# Mutations in a minibinder against a phage gp6-like head-tail connector protein

The target is a phage gp6-like head-tail connector protein from Hyphomicrobiales.

Target sequence: MALSLDDLKAHANITGDADDAVLARLLAAATKHVERVLGFPLDDTDELPEGAPADLEQAVYLLAAHWFENRETALVGLTTQPLPFGVADILAEHRRYTFG

Starting binder sequence: SLKALAEAFEQKIDDLLAEYLAKQDAAGNDAEKLMEILEDFVDDMNQIAMDYIVDLKRETGGDMTILSPIYADGNKFMNQHSQIMKDKIEELLN

Backbone model:
């Protein structure tokens, strides 16, 4: 299932279209960041045969909303921001451990 | 105890910072290398934070009344440490 801009806006309680371009870019960036932390893409049918679970989708929306609310502090780069603990909580349940 | 878990988490992050600041000093004014070092530092901090969260949830049974303020403190601590690394980059490039 594809994550959507409309669902992000509903999650963040955003009305109107003024920030759609920024929100779309943040949603894409948050998706990529979550995938980097997990070690696999969210559309990986071998890792996720039933599709991305709701809590992983929630983690992406939480991260994107966090970056939207704090975008002045994210000017250096999104990947240089630590995960909020609420997002890290979800991802800790799904991460793939690397040995070494 | 919750206090012992917090102290161990904070010590691990402090130790990691010292290691990565030394890496930044060795990279000098190489902007691309300095950014890679910062990204790696944040990645390692995220893993330490996830381990800490697992331990916290084990200790508290996942009780968010107890966990919510601990998460807020953890967020502040992580952001402070990433900011130290960002400030170091500005110093080395200027």

All structures and binding effects described here are computed predictions, not experimental measurements.

## Trial 1: Q47->E + Y71->F

What Q47->E + Y71->F produces is essentially unaltered predicted binding. On binder helix 2, E47 replaces a hydrogen bond to target R95 with a salt bridge. On helix 3, F71 still rests against target F85 and D89 but lacks the hydroxyl that bonded to D89. The effects may both be small, or may cancel. The starting sequence remains the working design.

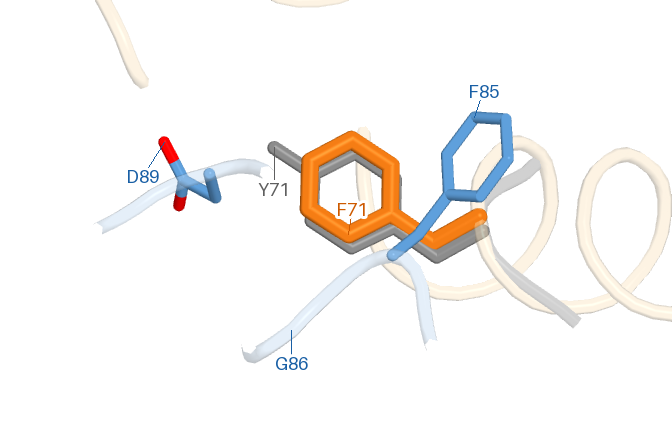
Y71->F beside target F85 and D89, with the old side chain gray, the new one orange and target residues blue. Throughout, dashed lines are the polar contacts of just the one model drawn; the description keeps to bonds found in a majority of the models.

## Trial 2: K57->N + N75->L

What K57->N + N75->L does is sharply reduce predicted binding, and the variant cannot be placed reliably on the target. In the working design, binder K57 forms salt bridges with target D89 and E93, while binder N75 hydrogen-bonds to the backbone of target F85. Removing either the charge or the polar amide could be responsible. Neither mutation is kept.

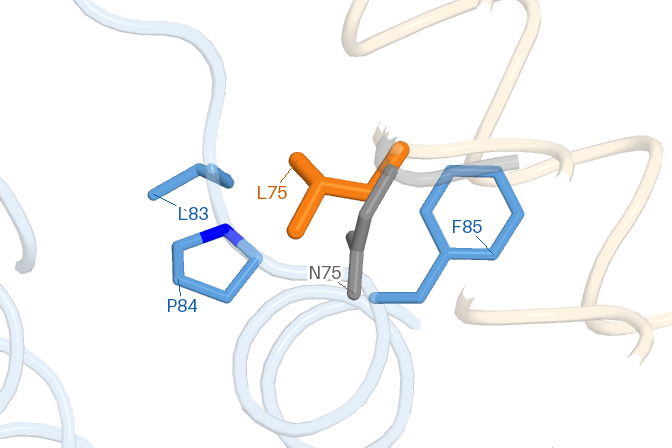
N75->L, overlaid on the working design's pose, near target L83, P84 and F85.

## Trial 3: Y52->W + N75->D

After Y52->W + N75->D, the binder is predicted to bind more tightly. Both positions still contact target F85, and D75 preserves the backbone hydrogen bond, although binder F9 loses its contact with F85. The larger indole may cover the phenyl ring better, and a carboxylate is a good acceptor for a backbone NH, but the contributions cannot be separated. Both mutations enter the working design.

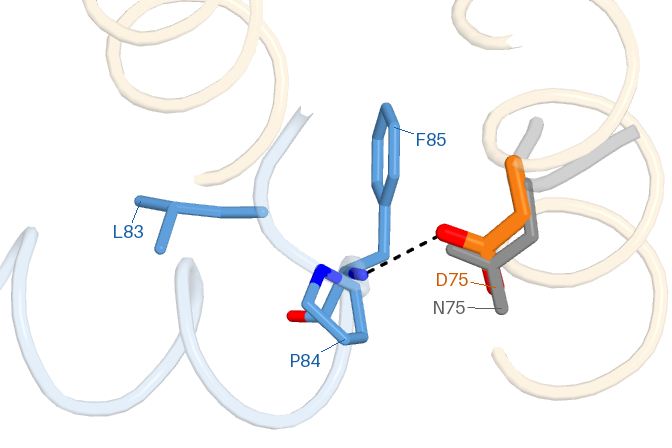
N75->D beside target L83, P84 and F85.

## Trial 4: E39->F + Q47->M

Compared with the working design, E39->F + Q47->M is predicted to bind worse. These helix 2 positions trade hydrogen bonds to target T79 and R95, respectively, for nonpolar contact with the same residues. Binder D51 also loses its salt bridge to R95. The new packing apparently does not repay the combined polar losses, and the pair is dropped.

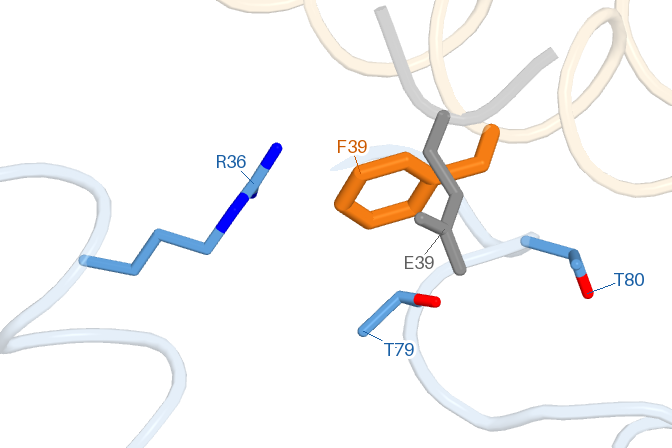
E39->F with target R36, T79 and T80.

## Trial 5: I53->F + S82->A

The pair I53->F + S82->A greatly weakens predicted affinity, leaving no dependable model of the complex. Binder I53 ordinarily fits against target F85, A88 and D89, where a rigid phenyl ring may be too bulky. Binder S82 lies against target P82, and the loss of its hydroxyl could also contribute. The working design is unchanged.

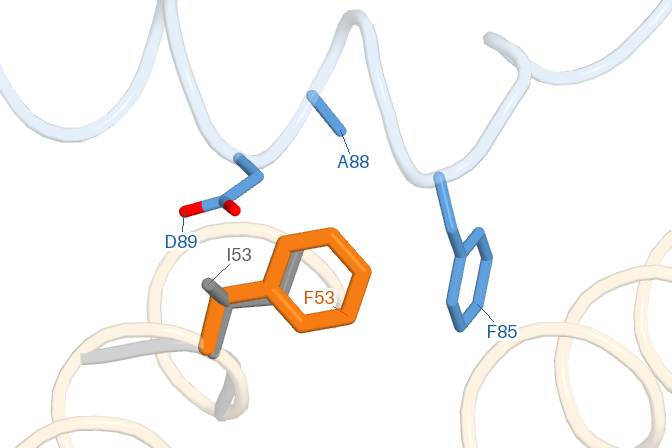
I53->F with target F85, A88 and D89.

## Trial 6: D40->N + Y71->I

What D40->N + Y71->I produces is far weaker predicted binding. Binder D40 has no stable target partner, and N40 only grazes target R36. I71 retains contact with target F85 but gives up both packing and hydrogen bonding with D89. Binder A49 and W52 also lose F85, and I53 loses D89, while binder Q47, M64 and N79 find new contacts. This rearrangement suggests that an aromatic ring at 71 helps seat its neighbours, though the mutation is not tested alone. Both are discarded.

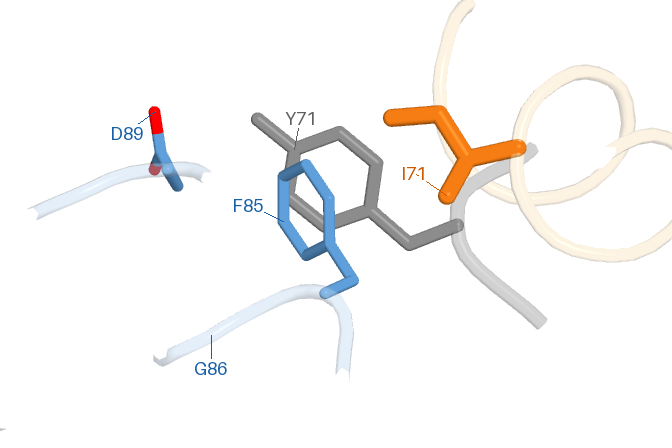
Y71->I near target F85, G86 and D89.

## Trial 7: E39->I + N46->Q

What E39->I + N46->Q does is cut predicted binding substantially. I39 loses the hydrogen bond to target T79 and only brushes T79 and T80. Q46 still bonds to the backbone of target L83, while binder V42 and D75 gain contacts with target P82 and P84, respectively. The longer glutamine may shift the fit along this loop, but the contacts do not explain so large a loss. The pair is not retained.

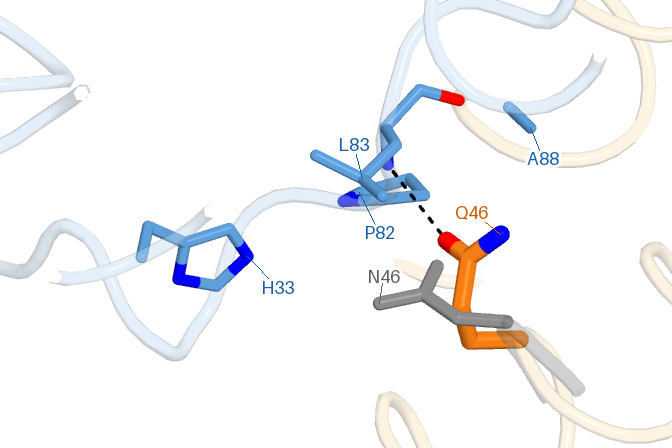
N46->Q among target H33, P82, L83 and A88.

## Trial 8: Q47->M + D75->V

After Q47->M + D75->V, the binder is expected to bind far more loosely, and its position on the target is uncertain. The mutations remove the groups that hydrogen-bond to target R95 and the F85 backbone. As in trial 2, a hydrophobic residue at binder position 75 may leave that backbone without a polar partner. The working design keeps Q47 and D75.

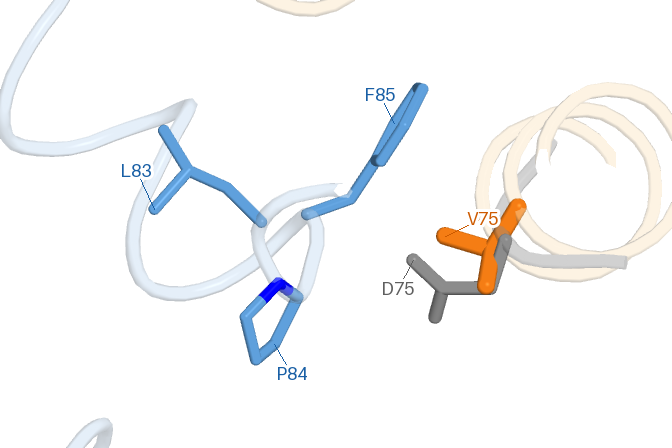
D75->V with target L83, P84 and F85.

## Trial 9: E39->Y

Relative to the working design, E39->Y is about equivalent in predicted binding. The tyrosine lies against target T79 and T80, apparently making up for the lost hydrogen bond to T79. An aromatic ring here is therefore not enough in itself to explain trial 4. The mutation is not adopted.

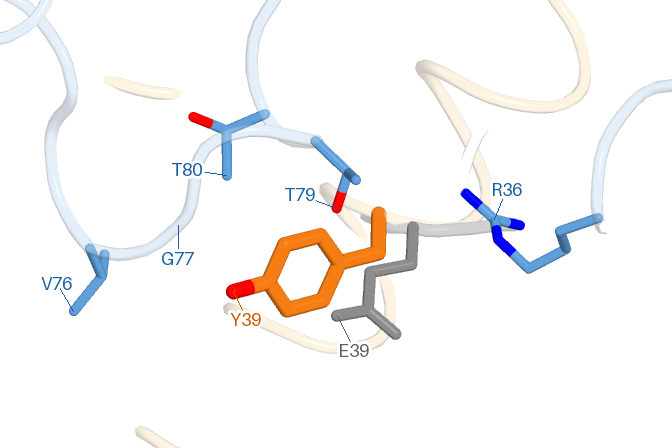
E39->Y near target R36, V76, T79 and T80.

## Trial 10: Q47->M

On its own, Q47->M leaves predicted affinity much as it is. Methionine lies along target R95 instead of hydrogen-bonding to it, and binder K86 gains a hydrogen bond to the backbone of target T80. This tolerance points to D75->V as the main liability in trial 8, and to E39->F or the combination in trial 4. Q47 stays.

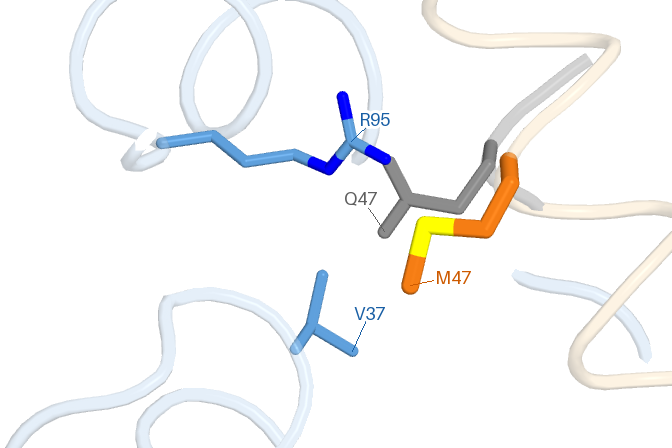
Q47->M beside target V37 and R95.

## Trial 11: M35->E + K86->G

What M35->E + K86->G produces is roughly unchanged predicted binding. Binder position 35, on helix 2, swaps a glancing contact with target T80 for one with V76. On helix 3, G86 gives up the lysine's packing against T80. Both positions appear peripheral, and neither mutation is carried forward.

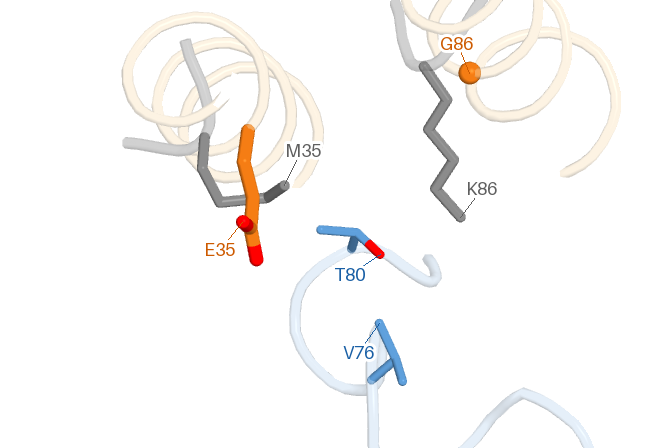
M35->E + K86->G with target V76 and T80.

## Trial 12: N46->M + K86->N

What N46->M + K86->N does is reduce predicted binding. M46 contacts target P82 and L83 but no longer hydrogen-bonds to the L83 backbone, and binder M50 loses target A88. N86 has no lasting target contact. Because the contact at 86 seems dispensable in trial 11, the change at 46 is the likelier cause. The pair is set aside.

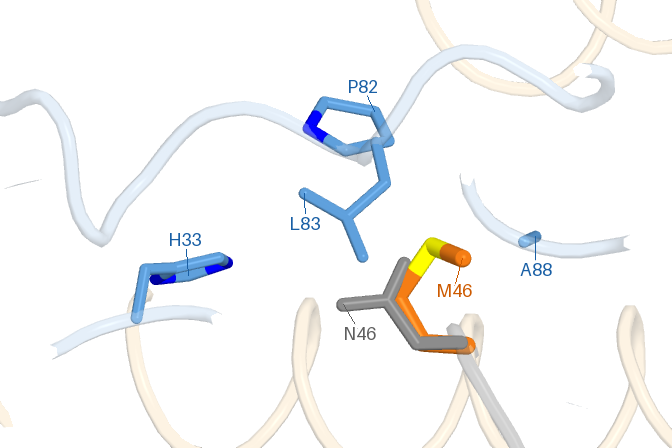
N46->M among target H33, P82, L83 and A88.

## Trial 13: D43->W

After D43->W, the binder is predicted to bind more tightly. This helix 2 position exchanges a salt bridge to target R36 for packing across H33, R36 and V37 on a target helix. Binder M35 also settles against target V76, while binder K57 stops packing against D89 but keeps its salt bridges. A broad indole covering this patch plausibly offers more than an ion pair that competes with water. W43 joins the working design.

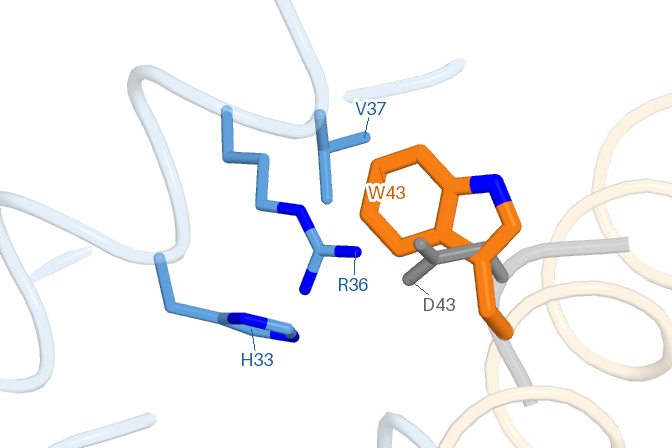
D43->W beside target H33, R36 and V37.

## Trial 14: M64->R

Against the updated working design, M64->R is about equivalent in computed binding. On binder helix 3, a marginal contact with target D89 becomes a salt bridge. D89 already engages binder K57 and Y71, so another partner may add little. The mutation is not kept.

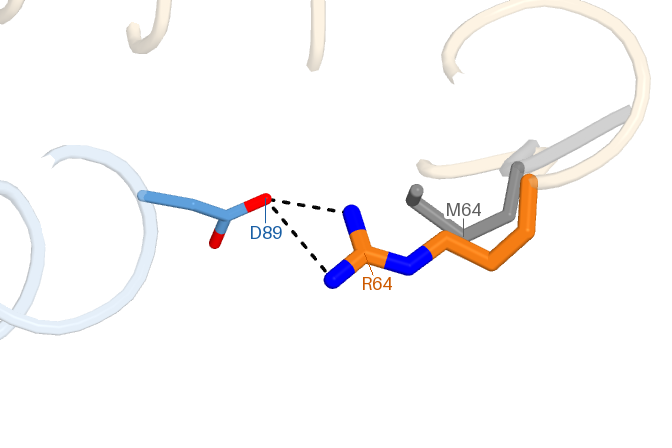
M64->R beside target D89.

## Trial 15: K86->I

The mutation K86->I leaves predicted affinity about where it is. Isoleucine loses the lysine's contact with target T80 and establishes no persistent replacement. As with glycine, the result suggests that this side chain contributes little to the interface. The working design retains K86.

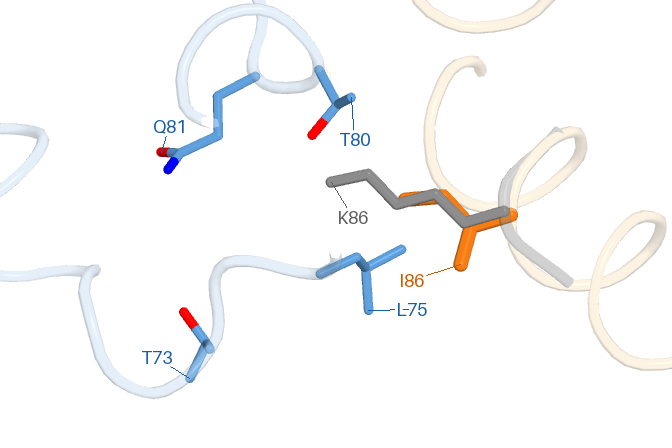
K86->I with target T73, L75, T80 and Q81.

## Trial 16: E7->A + M64->R

What E7->A + M64->R produces is no clear change in predicted binding. Position 7, on binder helix 1, has no consistent target contact as either residue. R64 again pairs with target D89 without evident benefit, in agreement with trial 14. Neither mutation is adopted.

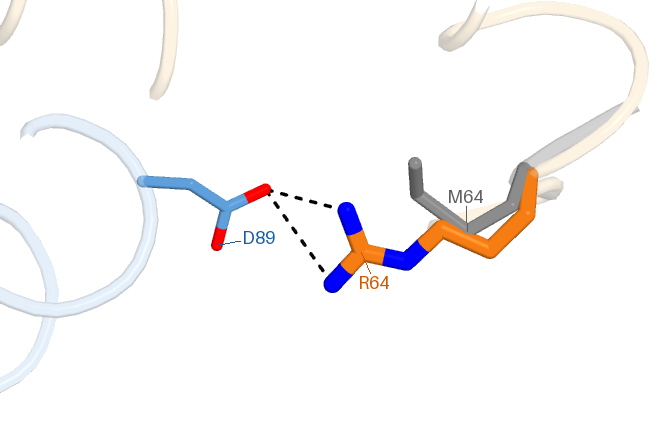
M64->R with target D89.

## Trial 17: N46->Q + Q47->N

What N46->Q + Q47->N does is lower predicted binding. Q46 keeps the hydrogen bond to the target L83 backbone and adds contact with P82, whereas the shorter N47 scarcely reaches target R95. Binder K57 regains packing against target D89 and binder K86 bonds to the T80 backbone, but binder M50 loses target A88, as in trial 12. A longer residue at 46 may disturb the local fit, although N47 could share the blame. The pair is rejected.

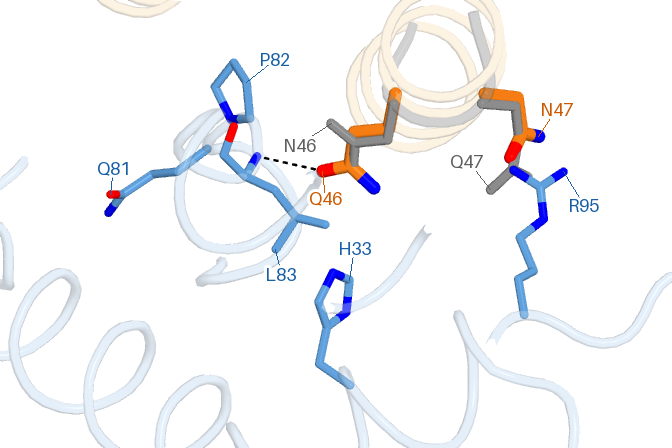
N46->Q + Q47->N with target H33, P82, L83 and R95.

## Trial 18: Q47->E + V54->E

After Q47->E + V54->E, the binder is expected to bind much as before. E47 turns the hydrogen bond to target R95 into a salt bridge. Further along binder helix 2, V54 only skims target A92, R95 and Y97, whereas E54 forms a salt bridge with R95 and a hydrogen bond to Y97. Desolvation and the crowding of negative charge near binder D51 may offset these gains. The working design stands.

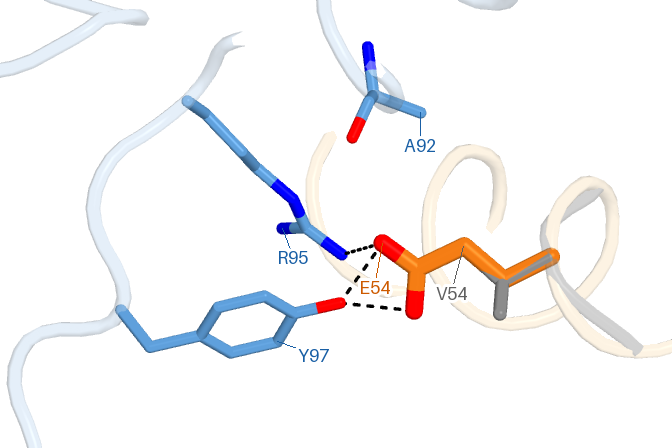
V54->E near target A92, R95 and Y97.

## Final design: D43->W + Y52->W + N75->D

The best design combines the mutations of trials 3 and 13. It is predicted to bind far better than the starting binder, with a confidently modelled interface.

Final binder sequence: SLKALAEAFEQKIDDLLAEYLAKQDAAGNDAEKLMEILEDFVWDMNQIAMDWIVDLKRETGGDMTILSPIYADGDKFMNQHSQIMKDKIEELLN

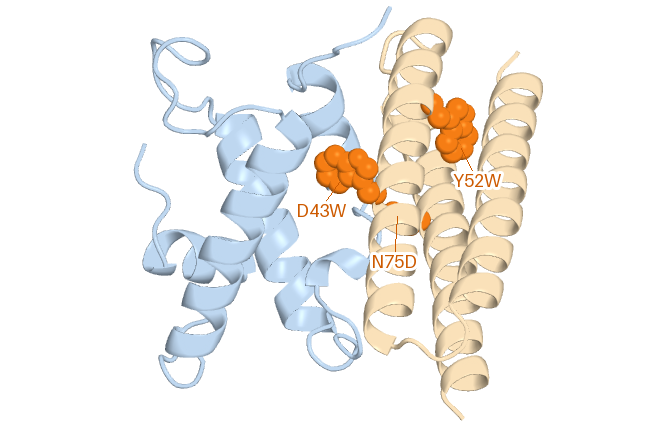
The final complex, with the target pale blue, the binder pale orange and side chains that differ from the start as orange spheres.

## What the target wants from a binder

The predictions favor close packing around target F85, supplied by binder A49, W52, I53, Y71 and M78. Position 71 appears to prefer an aromatic ring, and 53 a compact aliphatic residue. Binder M50 extends the hydrophobic surface across target V37, A88, L91, A92 and R95. Tryptophan at binder position 43, covering target H33, R36 and V37, provides the only gain traced to a single mutation.

The predictions also favor short polar side chains that meet the backbone of the target loop: binder N46 for L83, and D75 or the original asparagine for F85. They argue against longer residues at 46, hydrophobic residues at 75, phenylalanine at 53 and isoleucine at 71, although each warning rests on paired mutations.

Around this core, the favored design keeps salt bridges from binder K57 to target D89 and E93, and from binder D51 to target R95. Extra charged partners for D89 or R95 bring no clear predicted benefit. Binder positions 39, 47 and 86 each tolerate some substitution, but the predictions disfavor making 39 and 47 nonpolar together.